The target was immunity protein Imm1 from Saccharothrix.

Target sequence: MTATEHPSLWGEQTGQVTVDVTAYATPEDLTRLLLAANPATGAGVGRAWLLRAGVEDDLPTLAVGMRGEVGALEWIDHAGGGRFVPVDGLNPDWAEYFLWGGIDQGMPPRAELPVQRVLEAVSEFVRTGRRPTSVDWVPETA

Starting nanobody, numbered sequentially along its chain: DVQLQESGGGLVQAGGSLRLSCAASGSTSGILIMGWWRQAPGKEREFVARIHWSGHIKLADSVKGRFTISIDSAENTLALQMNRLKPEDTAVYYCFAIDVNLYWGQGTQVTVSS

Computed backbone of the complex, before any changes:
Amino acid sequence: MTATEHPSLWGEQTGQVTVDVTAYATPEDLTRLLLAANPATGAGVGRAWLLRAGVEDDLPTLAVGMRGEVGALEWIDHAGGGRFVPVDGLNPDWAEYFLWGGIDQGMPPRAELPVQRVLEAVSEFVRTGRRPTSVDWVPETA
Amino acid sequence: DVQLQESGGGLVQAGGSLRLSCAASGSTSGILIMGWWRQAPGKEREFVARIHWSGHIKLADSVKGRFTISIDSAENTLALQMNRLKPEDTAVYYCFAIDVNLYWGQGTQVTVSS
């Protein structure tokens, strides 16, 4: 299926903001796409995706951002478990990350990590469908 | 699944004010972001404002200082207060919400006469 062009927002009403990681044969298939979409170092603007391990309504979501030498992670448990960020996240304030199609998702304080750690967490999520253990998580409001 | 219903649109003279509302119903506990887009005839949709459930706000440059966005968490109702309206603000205004999917309302017409 051909992806919709970035300037067009007409496809956003179909739920195009989520990525089903079970559709990828290997973690590398997804992490290569994330790297290819990573803004140039120093651009100051991040891109974000909402990753899920399936299509069921209440599955957890790994929100992933790419912003040059850093990226971002947020774990969202829609079934009342809350939202979580890395304990050792780098950013003290909200950082700007746009979903595909131009919607400003934003990433909360502490969501940012060196990009290689973000990719490692994504790889684990693709393999397991579970919250990555390569990250020590704390509640977003902690 | 989330259902969104906009209200509050209408006709107003330039310099006037309107308050749009968007009621969210259904499975709303997972909503991360709510906001407003608008579309004028013959133009692409334009981002207006969004609010993160934590309270973090972003407004488009074209409306900063004139529009205010808020959520009434007790009623799951998003509001857009629009002051000092200009003819250029004439558009259909769409509420949106994001949980794991993007949801849109049906839109409400705002018309600003000179």
């Amino acid at each position: 299926m051909t992806a919709t062009e970035h300037p067009s927002l007409w496809g956003e009403q179909t739920g195009q903001v989520t990525v089903d990681v079970t559709a990828y044969a290997t973690p590398e298939d997804l992490t290569r796409l994330l790297l290819a979409a990573n803004p140039a170092t120093g651009a100051g603007v991040g891109r974000a995706w909402l990753l899920r391990a399936g299509v069921e309504d209440d599955l957890p979501t790994l929100a992933v951002g790419m912003r040059g030498e850093v990226g971002a992670l947020e774990w969202i448990d829609h079934a009342g478990g809350g939202r979580f960020v890395p304990v050792d996240g780098l950013n003290p304030d909200w950082a700007e990350y746009f979903l595909w199609g131009g919607i400003d998702q934003g990433m909360p304080p502490r969501a940012e990590l060196p990009v290689q750690r973000v990719l490692e967490a994504v790889s684990e999520f693709v393999r397991t469908g579970r919250r990555p253990t390569s990250v020590d998580w704390v509640p977003e409001t902690a | 699944d989330v259902q969104l219903q906009e209200s509050g649109g209408g006709l107003v003279q330039a310099g006037g004010s309107l308050r749009l509302s968007c009621a969210a119903s259904g499975s709303t506990s997972g909503i991360l972001i709510m906001g407003w887009w608008r579309q004028a005839p013959g133009k692409e949709r334009e981002f207006v404002a969004r609010i993160h459930w934590s309270g973090h706000i972003k407004l488009a440059d074209s409306v900063k200082g004139r529009f205010t966005i808020s959520i009434d968490s007790a009623e799951n109702t998003l509001a857009l207060q629009m002051n000092r309206l200009k003819p250029e603000d004439t558009a259909v205004y769409y509420c949106f919400a994001i949980d794991v999917n993007l949801y849109w309302g049906q839109g409400t017409q705002v018309t600003v006469s000179s």

Every structure and binding outcome here was a computer prediction, based on a model's assessment of the interface, and none was measured.

## Design 1: Three swaps across two loops

We began with H52Y in the binder's CDR2, together with I98E and L102I in CDR3, and the design was predicted to bind more weakly. The binder's H52 had rested on the target's W94 and I98 on its I103, while L102 had only grazed the surface. The model could not place the new design reliably. A charged glutamate beside an isoleucine might have been costly, but the three swaps could not be judged separately. The starting nanobody remained the incumbent, our best design so far.

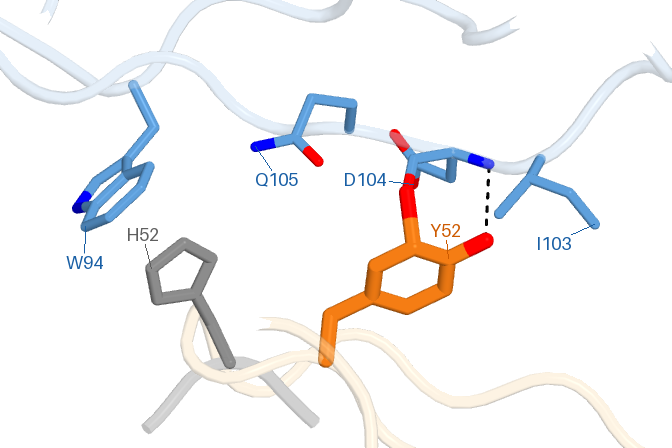
H52Y near the target's W94, I103, D104 and Q105, with the old side chain gray, the new one orange and target residues blue. The close-ups each come from a single predicted structure, whose polar contacts are dashed; a bond that most other predictions lack is treated as absent in the text.

## Design 2: A ring in CDR3

The single swap I98F was disfavored by the calculation. Isoleucine had packed against the target's I103, and with phenylalanine no dependable binding arrangement emerged. Both side chains are hydrophobic, so the difficulty probably lay in the size or shape of the ring. The incumbent stayed.

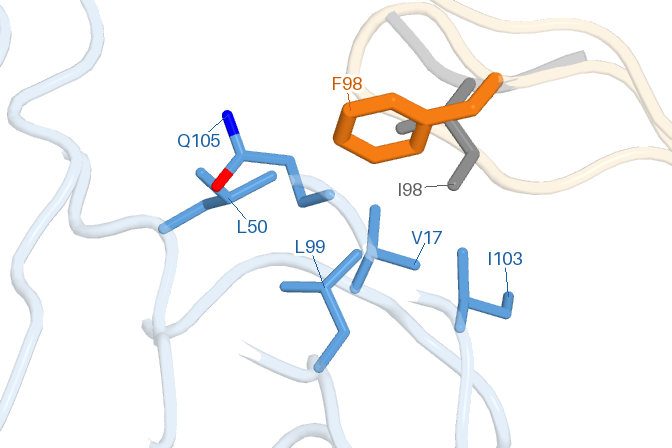
I98F beside the target's V17, L50, L99 and I103.

## Design 3: Trimming position 100

With V100A in CDR3, predicted binding was essentially unchanged. Valine had leaned on the target's R52 and H78, whereas alanine only brushed R52 and the stretch from Q16 to T18. Elsewhere, the binder's L32 picked up H78 and its W53 met the target's R83. Either the valine contributed little or these contacts made up for it. The swap was not kept.

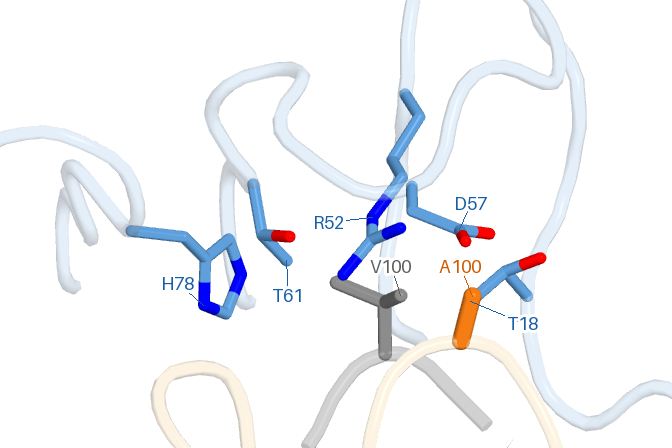
V100A with the target's T18, R52, D57, T61 and H78.

## Design 4: CDR1 and CDR2 together

Combining L32H in CDR1 with H56F and K58L in CDR2 gave what was expected to be a weaker binder. The binder's L32 had sat against the target's I76, H56 against W94, and K58 had formed salt bridges with E96 and D104. Leucine cannot make those charge pairs, which was one plausible cost. With three swaps and no trustworthy model of the complex, the cause stayed open, and the incumbent held.

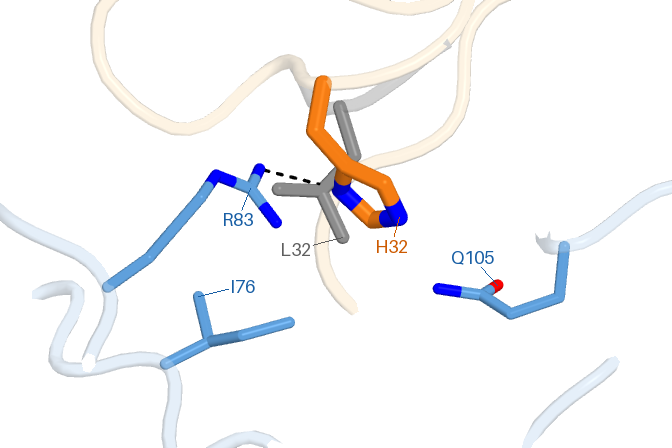
L32H near the target's I76, R83 and Q105.

## Design 5: Opposite charges in CDR3

N101D and L102K together left the predicted binding about where it was. Both positions had made only glancing contact. Now the binder's D101 lay against the target's Q16 and K102 against I103, but framework residue W37 lost its own contact with I103. Neither new charge formed a salt bridge with the target, which may explain the indifference. We kept neither swap.

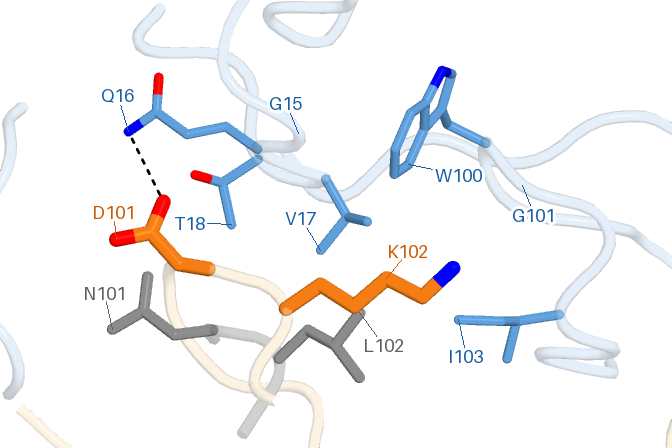
N101D and L102K beside the target's Q16, V17, T18 and I103.

## Design 6: Serine at position 52

H52S, on its own, was predicted to bind more weakly. The binder's histidine had packed against the target's W94, and the serine design could not be positioned with confidence. Serine was probably too short to cover the tryptophan's broad face. The starting nanobody was still the incumbent.

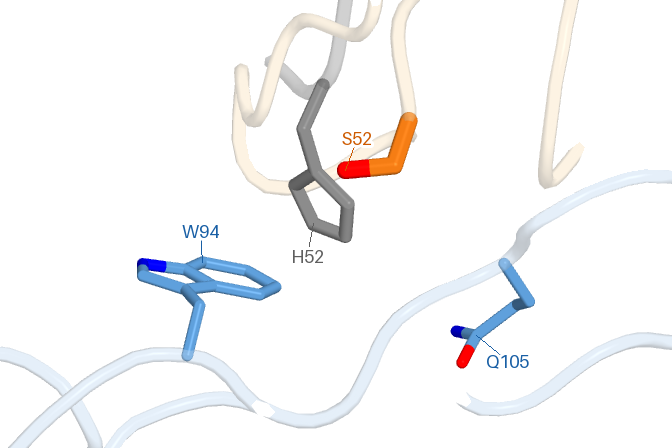
H52S near the target's W94 and Q105.

## Design 7: Arginine at position 52

At the same position, H52R was expected to be a far stronger binder. Like histidine, the arginine packed on the target's W94, but it also formed a salt bridge with E74 and a hydrogen bond to the backbone of G106. Around it, the binder's R50 bonded to the backbone of Q105, while its L32 and S54 met the target's H78 and R83.

Arginine's long side chain ends in a flat, charged group that can lie against a ring and donate several hydrogen bonds. That combination seemed to outweigh having the target's positive R83 nearby. This design became the incumbent.

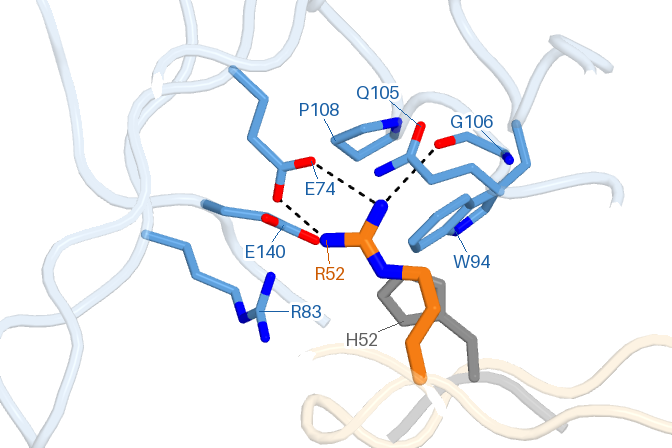
H52R among the target's E74, R83, W94, Q105 and G106.

## Design 8: The basic residues of CDR2

The calculation strongly disfavored R52K paired with K58S, and it offered no reliable placement. Lysine kept the charge at binder position 52, but lacked the flat head of the arginine that had engaged the target's E74, W94 and G106. Serine at 58 gave up the charge that had paired with E96 and D104. Either loss could have mattered, and both original residues stayed.

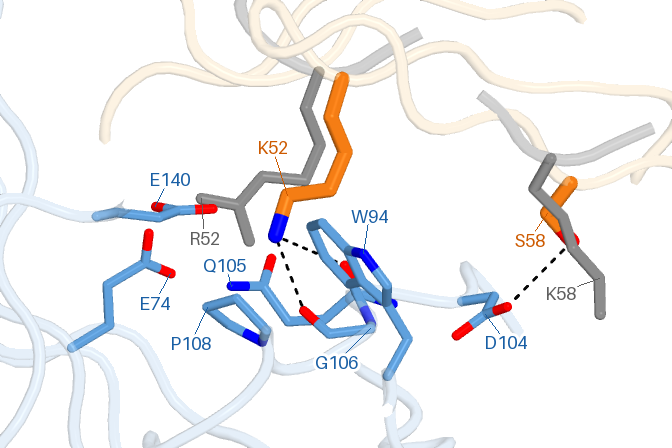
R52K and K58S with the target's E74, W94, D104 and G106.

## Design 9: Position 98 on a new background

I98F, now made on the incumbent carrying H52R, was predicted to bind much more weakly. This time there was a structure to inspect. Isoleucine had contacted the target's I103, while phenylalanine lay against V17, L50 and L99. Those looked like suitable hydrophobic partners, so the contacts alone did not explain the drop. As in design 2, the ring may simply have fitted poorly, and isoleucine was retained.

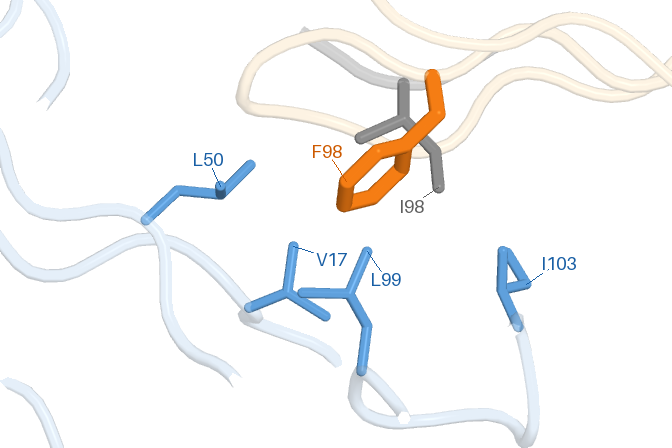
I98F among the target's V17, L50, L99 and I103.

## Design 10: Two tyrosines and a glutamine

L32Y, R50Y and H56Q together produced what was expected to be a much weaker binder. In the incumbent, L32 nestled against the target's L50, I76 and H78, R50 hydrogen-bonded to the backbone of D104 and Q105, and H56 lay on W94. All three sites were altered at once, and the model found no convincing complex, so no single swap could be blamed. None was carried forward.

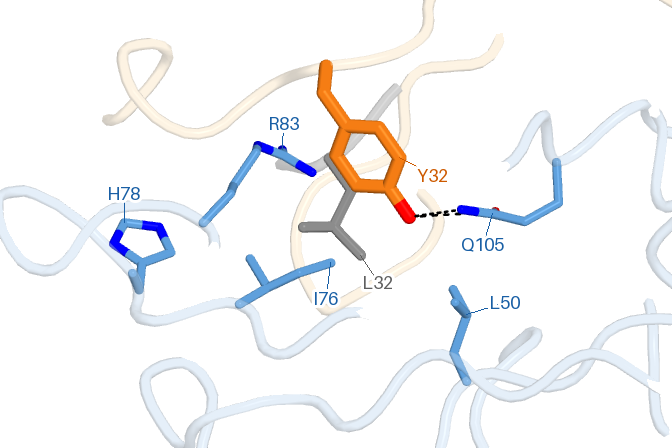
L32Y near the target's L50, I76, H78 and R83.

## Design 11: Positions 30, 32 and 54

Next came G30L and L32K in CDR1 with S54A in CDR2, a set disfavored by the calculation. The binder's L30 reached the target's D57, but K32 lay against T61 and H78, without leucine's contacts to L50 and I76. Alanine at 54 largely let go of the target's R83. The whole binder shifted, and its V100 lost a backbone hydrogen bond to the target's T18. Putting a charge at a hydrophobic site was a possible cause, though it was not tested alone. The incumbent stood.

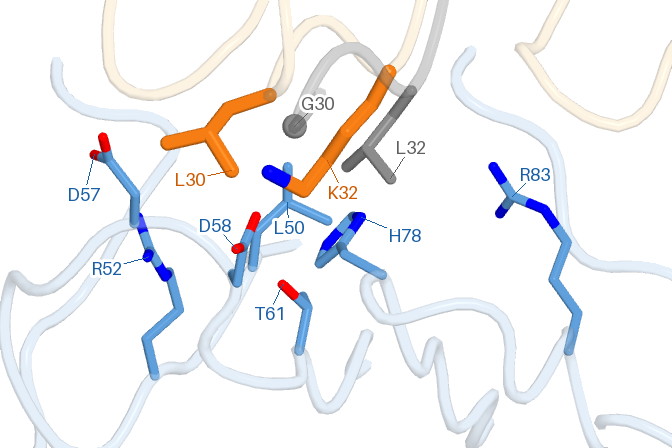
G30L and L32K with the target's L50, D57, T61 and H78.

## Design 12: Positions 30, 33 and 99

G30I and I33Q in CDR1, with D99N in CDR3, were predicted to bind more tightly. Isoleucine at 30 packed against the target's D57 and H78, which glycine had scarcely reached. The binder's I33 had merely rested on the target's Q105, but Q33 hydrogen-bonded to it and to the backbone of D104. N99, like the aspartate before it, made little contact.

Nearby, the binder's R50 gained a salt bridge with D104, its R52 took over R50's bond to the Q105 backbone, and W37 met the target's G102. Added packing and better polar pairing were both reasonable explanations, but the credit belonged to the set. All three swaps entered the incumbent.

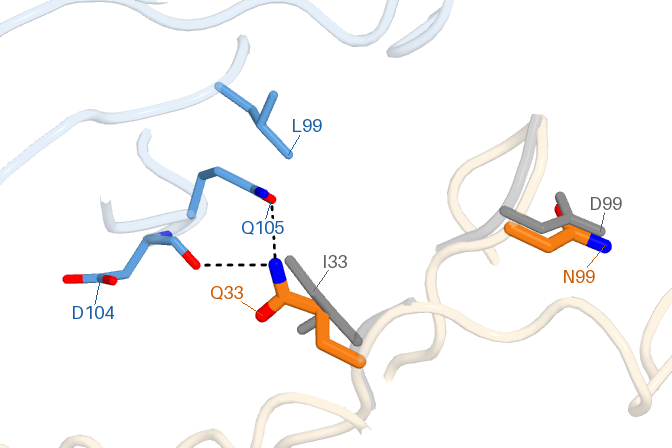
I33Q and D99N, shown with the target's L99, D104 and Q105.

## Design 13: An isomer at position 32

The calculation favored L32I. The binder's leucine had touched the target's L50, I76 and H78, and isoleucine kept only I76 and H78, so the gain did not come from any new partner. Isoleucine branches closer to the backbone, and may have fitted the surface better or steadied CDR1 while keeping the site hydrophobic. This became the new incumbent.

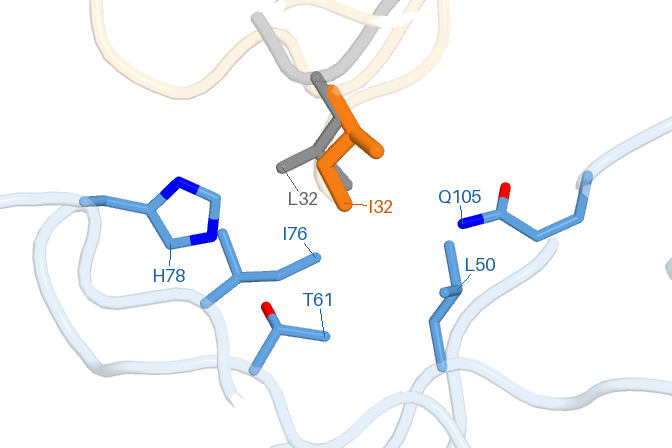
L32I beside the target's L50, T61, I76 and H78.

## Design 14: A smaller ring at position 53

W53F in CDR2 was neither favored nor disfavored by the calculation. Tryptophan and phenylalanine each just skimmed the target's R83, which suggested that ring size mattered little at this edge of the interface. The tryptophan stayed.

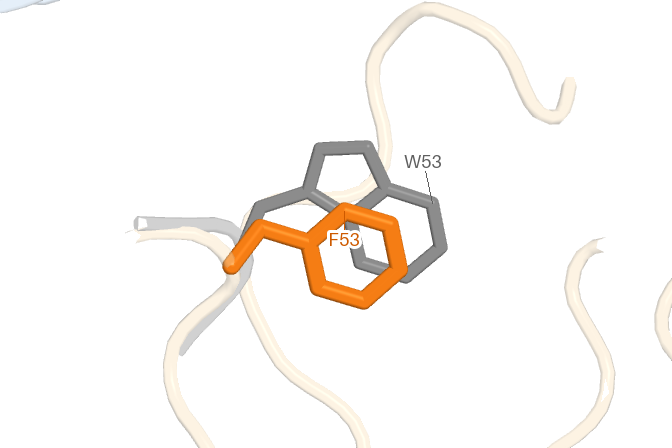
W53F, with no target residue close enough to be drawn.

## Design 15: Arginine at position 101

With N101R in CDR3, the nanobody was predicted to bind about as well as the incumbent. Asparagine had brushed the target's Q16 and V17, and arginine brushed only V17. A new hydrogen bond from the backbone of the binder's I30 to the target's H78 brought no evident benefit. As in design 5, position 101 seemed tolerant of charge. The swap was not adopted here.

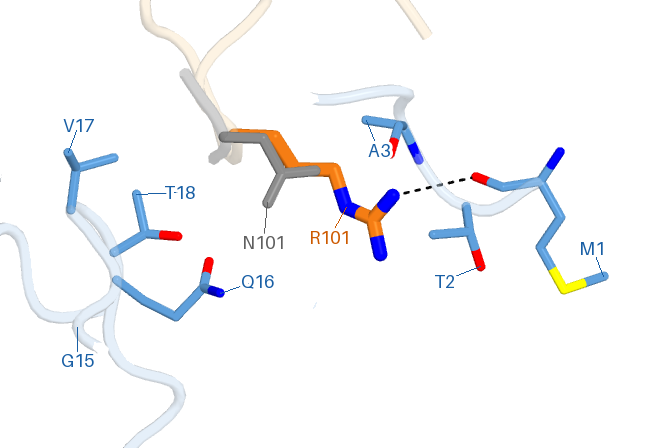
N101R near the target's G15, Q16, V17 and T18.

## Design 16: Tyrosine at position 102

L102Y in CDR3 was expected to be a weaker binder. Leucine had packed on the target's I103. Tyrosine kept that contact, added V17, L99 and W100, and hydrogen-bonded to the W100 backbone. The contacts therefore did not account for the result. The ring may have crowded a site that had accepted the slimmer lysine in design 5. Leucine remained in the incumbent.

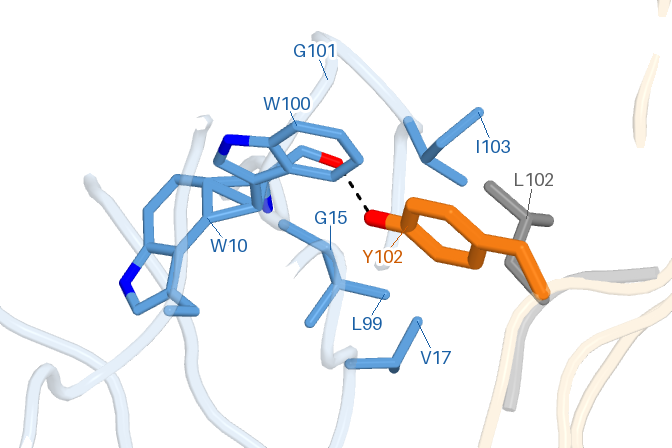
L102Y among the target's V17, L99, W100 and I103.

## Design 17: Positions 100 and 101

V100N together with N101R was predicted to bind more tightly. The binder's N100 kept the backbone hydrogen bond to the target's T18, and exchanged valine's packing on the target's R52 for a hydrogen bond to D57. R101 made no lasting contact, while the binder's I32 gained one with the target's T61.

Because N101R alone had changed little on this same incumbent, V100N was the likely source of the gain. Its amide offered the aspartate a partner that neither valine nor alanine could. Both swaps were carried forward.

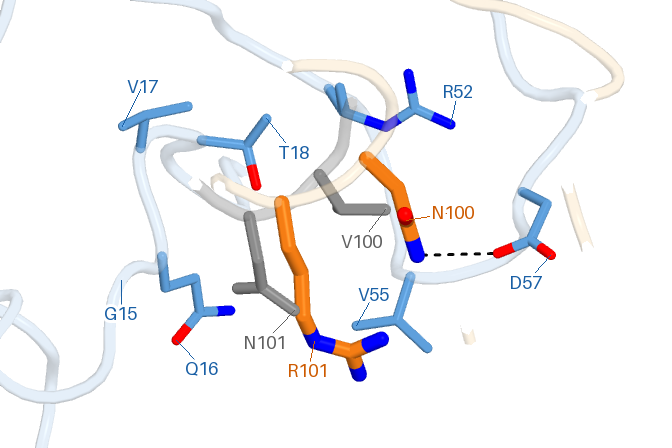
V100N and N101R with the target's V17, T18, R52 and D57.

## Design 18: Positions 53, 98 and 102

W53F, I98F and L102Q in combination were heavily disfavored by the calculation, with no credible placement of the binder. Its W53 had hardly touched the target's R83, but I98 had packed on V17, and L102 on V17 and I103. The earlier single swaps made I98F a likelier culprit than W53F, although a polar glutamine on that hydrophobic patch could also have hurt. The incumbent was unchanged.

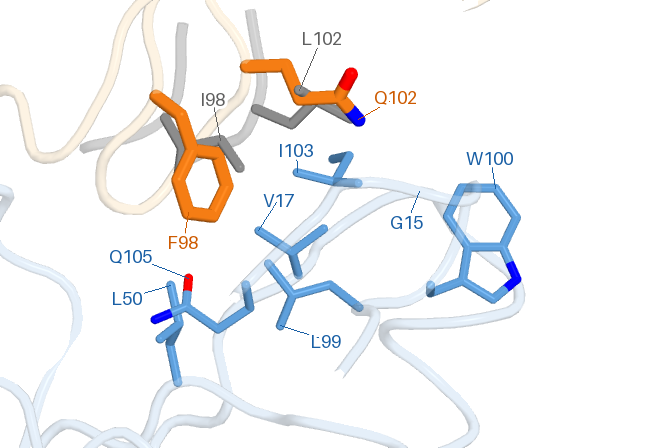
I98F and L102Q near the target's V17, L50, L99 and I103.

## What the predictions favored

The best design overall was design 17, carrying G30I, L32I, I33Q, H52R, D99N, V100N and N101R. It had a confidently modelled interface and was expected to be a far stronger binder than the starting nanobody.

Final sequence: DVQLQESGGGLVQAGGSLRLSCAASGSTSIIIQMGWWRQAPGKEREFVARIRWSGHIKLADSVKGRFTISIDSAENTLALQMNRLKPEDTAVYYCFAINNRLYWGQGTQVTVSS

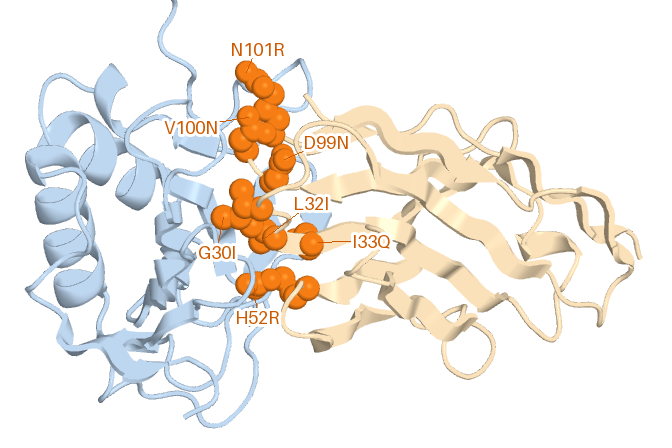
The final complex, with the target pale blue, the binder pale orange and side chains that differ from the start as orange spheres.

The predictions favored a positively charged CDR2 facing the target's acidic residues. The clearest preference was for arginine at binder position 52, pairing with E74, covering W94 and bonding to the backbone of Q105 and G106. Beside it, the binder's R50 and K58 paired with the target's D104, K58 also reached E96, and H56 lay on W94, though these three were never changed singly. Amides suited the polar sites, with the binder's Q33 meeting D104 and Q105, and its N100 meeting D57.

Elsewhere, the predictions favored branched aliphatic side chains: the binder's I30 against the target's D57 and H78, I32 against T61 and I76, and I98 and L102 on the patch formed by V17 and I103. The unaltered W37 and F96 of the binder also packed on I103, while its positions 53 and 101 appeared permissive.

The swaps to avoid, by these calculations, were phenylalanine at binder position 98, tyrosine at 102 and serine at 52. Designs with a ring or a charge at 32, or without R50 or K58, were also disfavored, although those swaps always came with others. Touching more of the target did not by itself improve predicted binding, which seemed to depend on matching each side chain's shape and polar groups to its site.